Client: Which surface does this minibinder cover on its target, a roadblock/LC7 domain-containing protein from Streptomyces?

The target sequence is: MSVPAYASVAEILAAVRVNVMGVSGTVLSTVDGLLVAADTESSHPESVAALSASAHSIAWRLAAETGGGALRELVTRSAGRHVVIEAVGERALLTVIGDEGLDMTGLGSELSDAVERLAAILRGDAPA

The starting binder, 87 residues long, is: SIKVEIERDGDDVDVRVTLDQDNYAPVLRAARAVKDLVVDLGYSLRGSLEINENGEFEILFRLRKGPNAIDFSKADFRAVVEAALSN

Predicted starting complex, target first:
Amino acid sequence: MSVPAYASVAEILAAVRVNVMGVSGTVLSTVDGLLVAADTESSHPESVAALSASAHSIAWRLAAETGGGALRELVTRSAGRHVVIEAVGERALLTVIGDEGLDMTGLGSELSDAVERLAAILRGDAPA
Amino acid sequence: SIKVEIERDGDDVDVRVTLDQDNYAPVLRAARAVKDLVVDLGYSLRGSLEINENGEFEILFRLRKGPNAIDFSKADFRAVVEAALSN
Repeated sequence: MSVPAYASVAEILAAVRVNVMGVSGTVLSTVDGLLVAADTESSHPESVAALSASAHSIAWRLAAETGGGALRELVTRSAGRHVVIEAVGERALLTVIGDEGLDMTGLGSELSDAVERLAAILRGDAPA
Repeated sequence: SIKVEIERDGDDVDVRVTLDQDNYAPVLRAARAVKDLVVDLGYSLRGSLEINENGEFEILFRLRKGPNAIDFSKADFRAVVEAALSN
């Protein structure tokens, strides 16, 4: 049997936070709003999971209604926070919480790697 | 094996499902199947997926009754989870 998949998930989430300036948290959840794992100091990752699912669902519908095709990502920009939500495979979401100094360029490449690795784990492929 | 624990407190119902699985995929299928069941029965759902001290997956479903919610049993959850794990 392989190394516990949860440990690999936690390491991937932590790497995004550690390697990208301005990231204060990462949350992996299902498209149905169930929290899978989090690397954040916030005590409310279940709320982030639920809200991320709702926001992603609405954004997906908006993209479809406006002829944009498949949703690539959702970004919310608030006065002191940025939130980036990306799909992980067909059934999960990765939510990144950043402060105003969030390195969007650095986030892009790191997030692409994290999403690929998480999707493989959630499909049941061997951990990377 | 599947263990289901239900704790009711007014309109709030917590359901903890413990699964002896070693991969995320079947557990996520089970979680989706349970969500479909409880939404159809009139509950809103939040929750989390954890791995307990024995290395088992645990899904905590935090349900809130809607106005016309239909009651359910451990057997309802077990049947839905068993079907999802068989796929």

Consultant: It covers a largely hydrophobic patch: the target strand carrying L34, L35 and V36, and helix residues A5, Y6, V9, I121 and L122. Binder strand 3 pairs with that strand, while binder helix 1 rests against the helices. Acidic target residues D32 and E46 add salt bridges. All structures and outcomes here are computed from models of the interface, not measured.

Client: What does the binder swap G47N do?

Consultant: Binder G47, in strand 3, makes a backbone hydrogen bond with target L35. With asparagine, predicted binding is far weaker, and no reliable bound arrangement emerges. The paired strands probably leave little room for a side chain. The starting design remains the incumbent, the best so far.

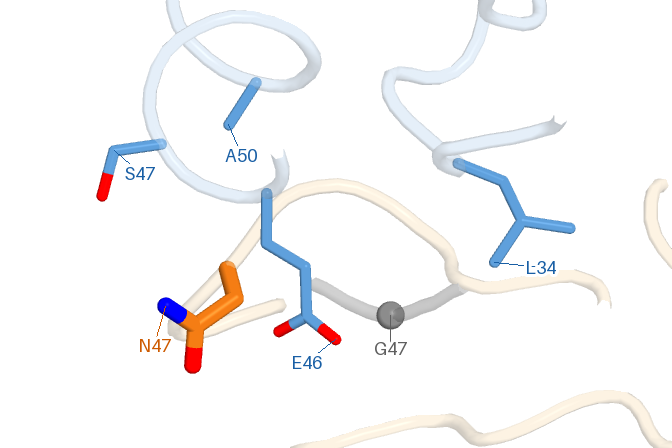
G47N laid onto the incumbent's pose, with the old residue gray, the new side chain orange, and target L34, E46, S47 and A50 blue. Only one of the repeated predictions is pictured each time, with dashes for its possible hydrogen bonds; only those that persist from model to model count as bonds in the text.

Client: How about R46S, next door?

Consultant: Binder R46 hydrogen-bonds to target S47. Predicted binding is stronger with serine, so this candidate becomes the incumbent. The serine only grazes target G33, L34 and A50. Binder N23 gains contact with target G124, while binder Y24 and I51 lose target A5 and Y6, respectively. Removing a bulky residue may ease the strand pairing, though the contacts don't establish that.

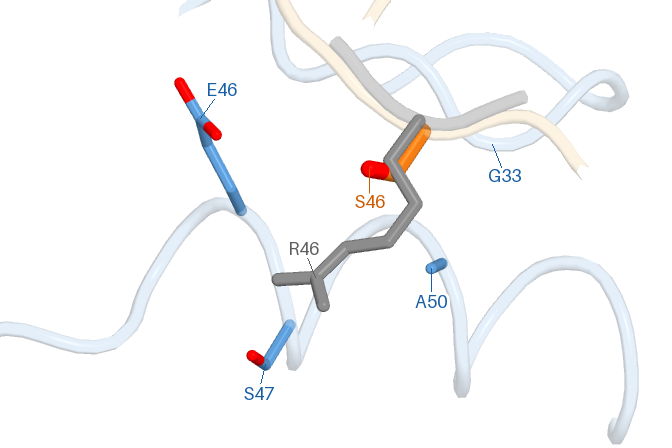
R46S with target G33, E46, S47 and A50.

Client: And K35H?

Consultant: Binder K35, in helix 1, lies against target D32 and forms a salt bridge with it. The swap leaves predicted binding about the same and is not kept. Histidine still touches that aspartate, without the bridge. The pose shifts, bringing binder Y24 against target A5, Y6 and V9 but giving up contacts with target R91, L122 and G124. These gains and losses may cancel.

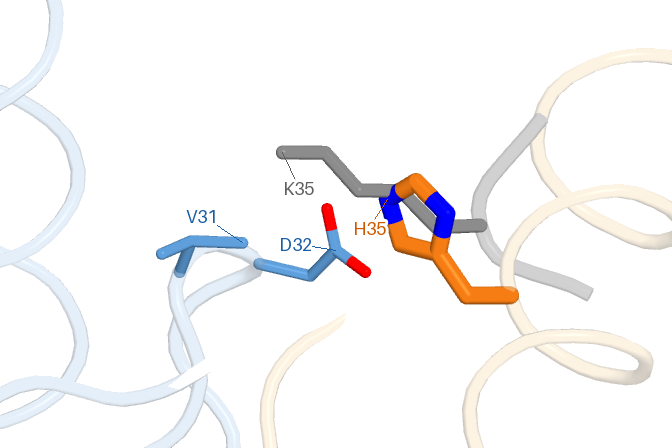
K35H beside target V31 and D32.

Client: What happens with G47M?

Consultant: This again replaces the glycine whose backbone pairs with target L35. Predicted binding becomes much weaker, and the binder cannot be placed with confidence. Since polar and hydrophobic replacements fare alike, size or backbone geometry is the likely problem.

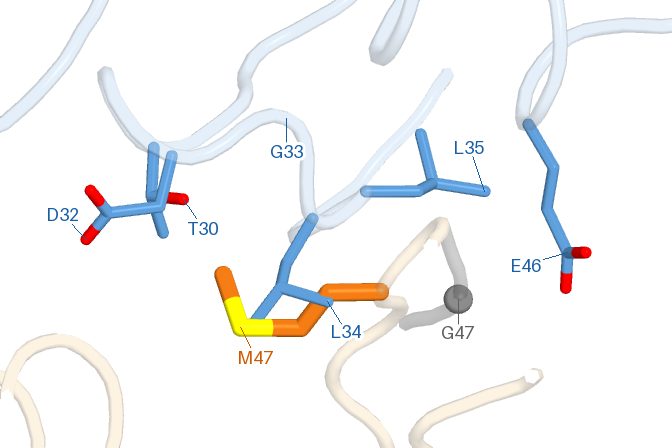
G47M laid onto the incumbent's pose, near target D32, G33, L34 and L35.

Client: How does L60F fare?

Consultant: Binder L60, in strand 4, only brushes target L34. This candidate is predicted to bind far more weakly. Phenylalanine makes the same faint contact, but the pose moves: binder L45 and F61 leave target L34, and binder L28 leaves target R91, despite gains at target Y6 and V9. The larger ring may disturb the binder's own packing.

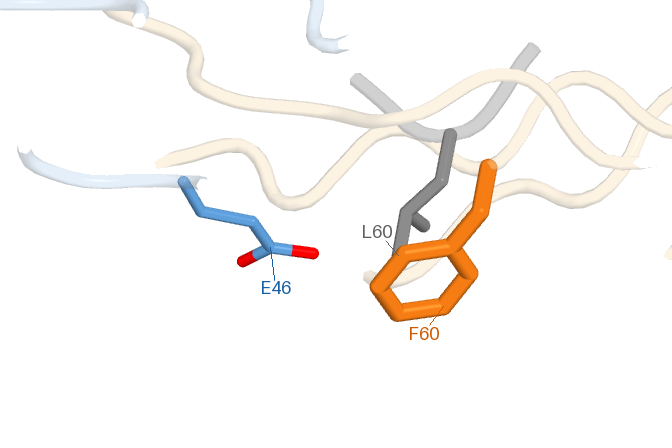
L60F with target E46.

Client: What about S48D?

Consultant: Binder S48, in strand 3, sits against target L35. Aspartate makes predicted binding far weaker, leaving no dependable complex to inspect. Burying a negative charge near target E46 is a plausible cost.

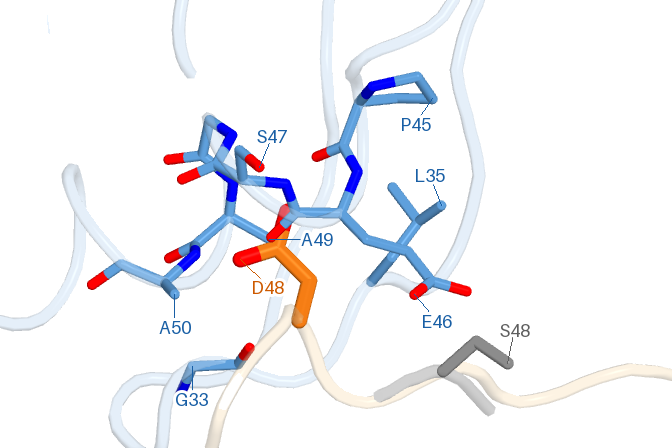
S48D laid onto the incumbent's pose, near target G33, L35, E46 and S47.

Client: And L60I?

Consultant: The leucine, as before, hardly reaches target L34. Predicted binding is essentially unchanged, so the incumbent stays. Isoleucine's contact is equally slight. Being the same size as leucine, it probably fits where phenylalanine doesn't.

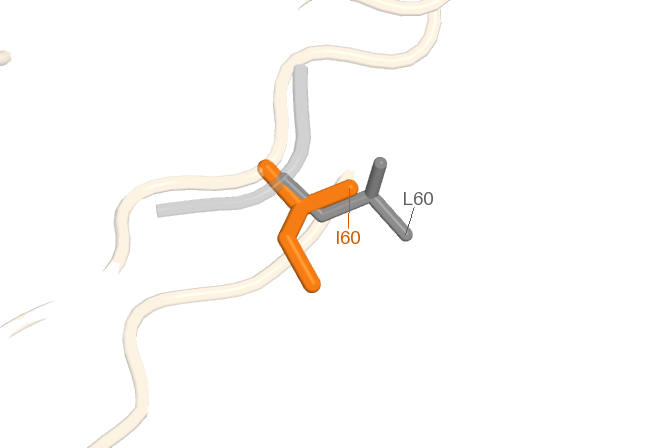
L60I, with no target residue close enough to draw.

Client: What comes of L45Y?

Consultant: Binder L45, in strand 3, leans on target L34. Predicted binding is far stronger, and the incumbent now carries L45Y/R46S. Tyrosine keeps that contact, reaches target D32 and hydrogen-bonds to its backbone. Elsewhere, contacts with target A5 and Y6 return, while binder L28 and R32 lose their packing against target R91 and D32, respectively. Tyrosine probably suits this spot because its ring covers a hydrophobic side chain while its hydroxyl satisfies the loop backbone.

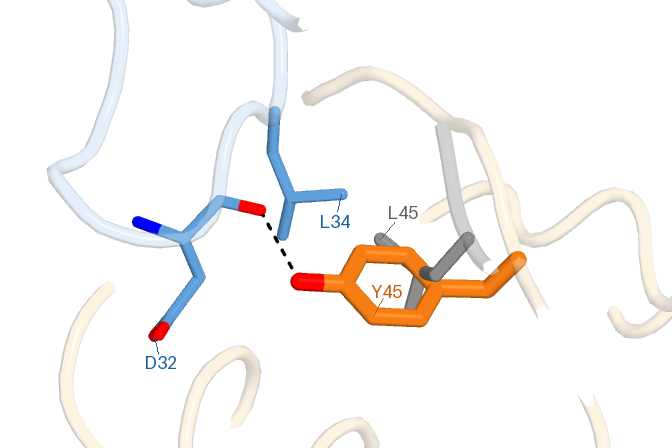
L45Y with target D32 and L34.

Client: What does L28R do?

Consultant: Binder L28, in helix 1, nestles against target L122. Arginine gives much weaker predicted binding. It lies against target R91 instead, putting positive charges together. The pose shifts, and binder Y24 loses target A5 and I121, although binder R62 gains target E46. Repulsion and lost hydrophobic contact probably both contribute.

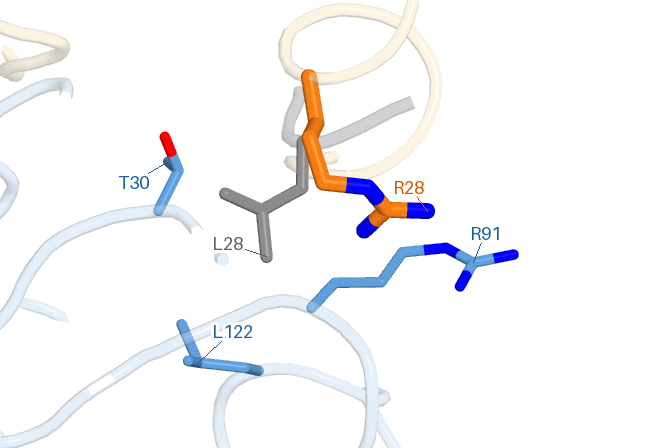
L28R with target T30, R91 and L122.

Client: How about D22M?

Consultant: Binder D22, in a loop, just skims target M1 and S2. Predicted binding hardly changes, and the swap is dropped. Methionine grazes target A128, which binder Y24 and F57 now also touch, while contacts with target A5 and Y6 are lost. The target's chain ends may be too mobile to offer much grip.

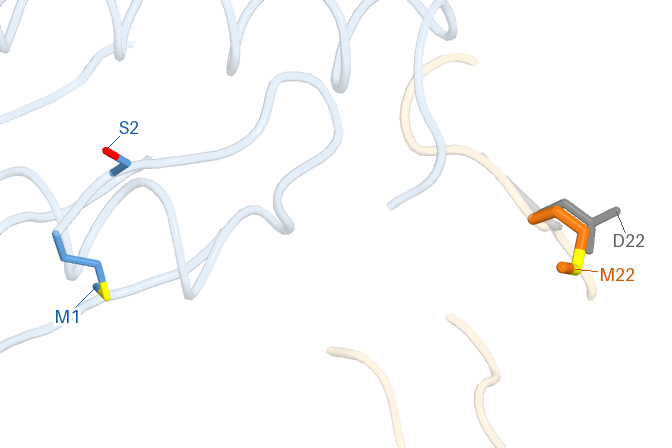
D22M with target M1 and S2.

Client: And A75R?

Consultant: Binder A75, in helix 2, has no lasting contact with the target. The candidate is about level with the incumbent in predicted binding and doesn't replace it. Arginine finds no partner either, presumably because it lies outside the interface.

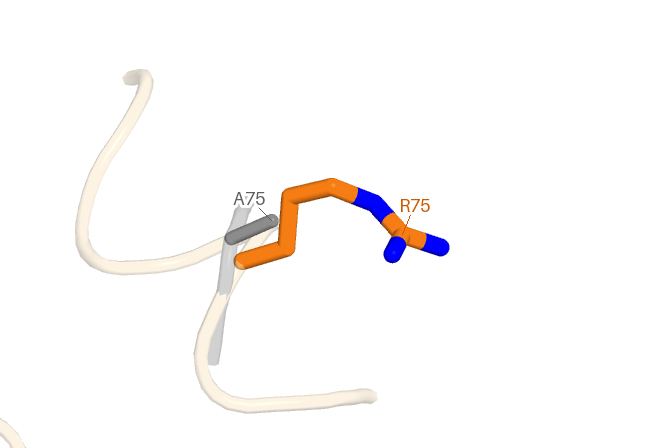
A75R, with no target residue near enough to show.

Client: What about Q21I?

Consultant: Binder Q21, a loop residue, lightly touches target S2. There is no real change in predicted binding, so glutamine stays. Isoleucine makes no consistent contact, so its hydrophobic surface apparently has nothing on the target to cover.

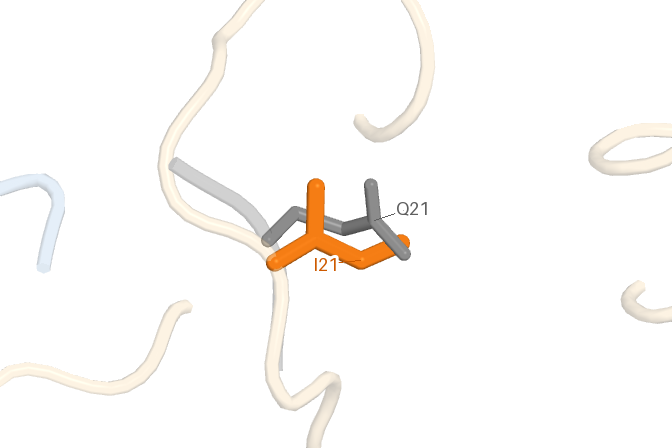
Q21I, with no target residue within drawing range.

Client: How does L49I turn out?

Consultant: Binder L49, in strand 3, shares a backbone hydrogen bond with target L35 and touches target V36. Isoleucine brings stronger predicted binding, making L45Y/R46S/L49I the incumbent. The hydrogen bond persists, but the contact with target V36 goes, so contacts don't explain the gain. Beta-branched residues favor strands, and isoleucine may steady this one for pairing.

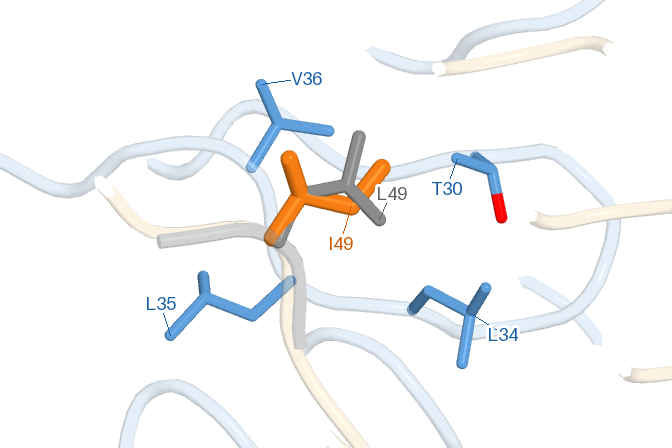
L49I with target T30, L34, L35 and V36.

Client: And D22N?

Consultant: In this incumbent, binder D22 has no regular partner on the target. Predicted binding stays about where it is, and aspartate is retained. Asparagine also has no partner, suggesting that charge here matters little.

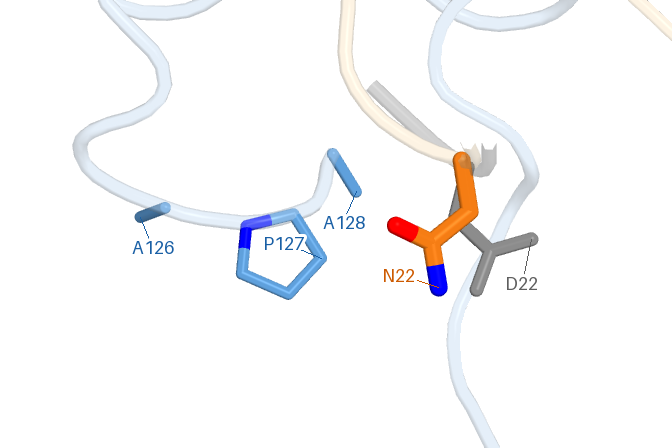
D22N with target A126, P127 and A128.

Client: What happens with R32K?

Consultant: Binder R32, in helix 1, forms a salt bridge with target D32. Lysine gives much the same predicted binding and isn't adopted. It only brushes target D32 and R91, so the bridge seems to contribute little.

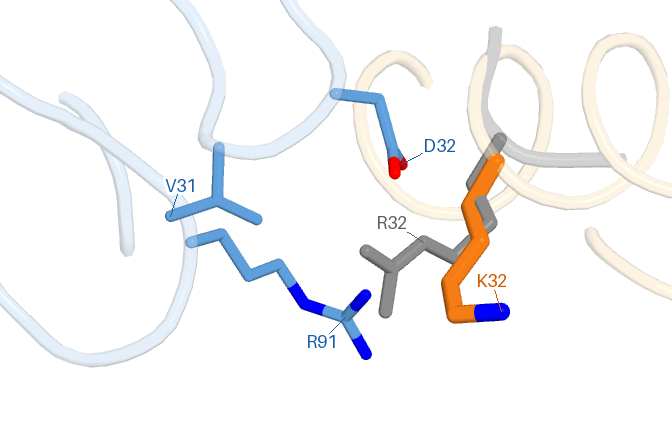
R32K with target V31, D32 and R91.

Client: What about R32S?

Consultant: This replaces the same arginine, bridged to target D32, with a small neutral residue. Again predicted binding is about equal, and the incumbent stands. Serine scarcely reaches target D32 and R91, which suggests that even the positive charge is dispensable.

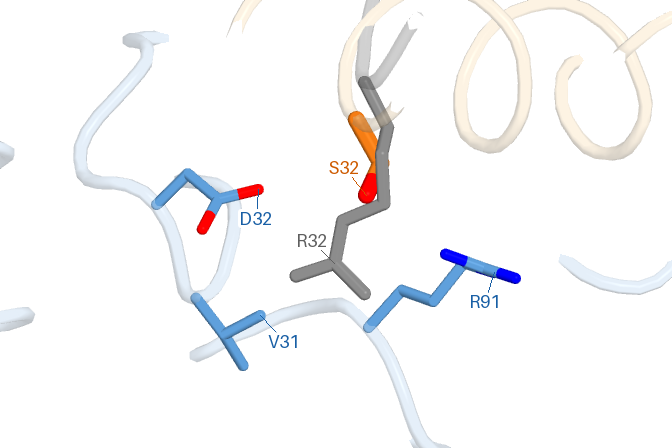
R32S with target V31, D32 and R91.

Client: And Y45R?

Consultant: Binder Y45 covers target D32 and L34 and hydrogen-bonds to the aspartate's backbone. Predicted binding is far weaker with arginine, so tyrosine stays. Despite the nearby acid, arginine holds no stable contact, and binder K35 loses its salt bridge to target D32. The site appears to reward ring packing and a well-placed hydroxyl over an opposite charge.

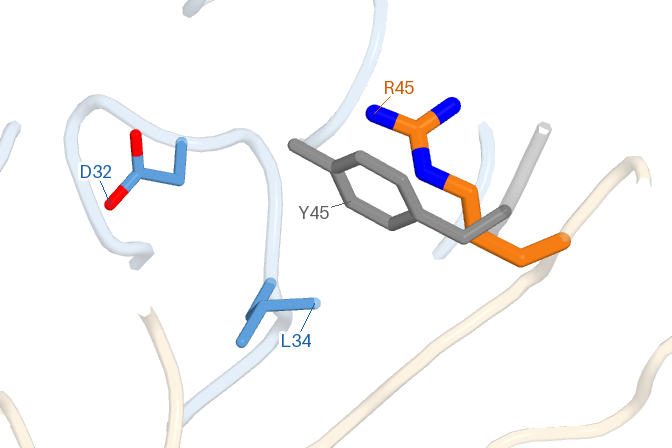
Y45R with target D32 and L34.

Client: Which candidate is best overall?

Consultant: It is L45Y/R46S/L49I, with far stronger predicted binding than the start and a confidently modelled interface.

Its sequence is: SIKVEIERDGDDVDVRVTLDQDNYAPVLRAARAVKDLVVDLGYSYSGSIEINENGEFEILFRLRKGPNAIDFSKADFRAVVEAALSN

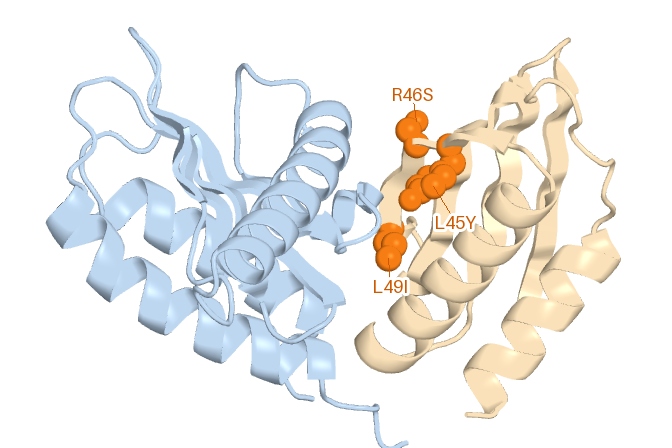
The whole final complex, with the target pale blue, the binder pale orange and the side chains of L45Y/R46S/L49I as orange spheres.

Client: So what does this target want from a binder?

Consultant: The predictions favor a strand that pairs closely with target L35 through the backbone of binder positions 47 and 49. Along that binder strand, they prefer serine to arginine at 46, glycine at 47, serine to aspartate at 48, and isoleucine to leucine at 49. Tyrosine at 45 gives the largest gain, spanning target L34 and the backbone of target D32.

Binder helix 1 supplies hydrophobic cover. Its L28 meets target L122, and its Y24 reaches across target A5, Y6, V9, V36, I121 and L122, though no swap tests that tyrosine. Binder positions 21, 22, 32, 35 and 75 tolerate the swaps tried, and neither salt bridge to target D32 looks essential alone.

In the binder, the predictions argue against a larger residue at 47, an acid at 48, a bulky ring at 60, and arginine at 45 or at 28, where it faces target R91.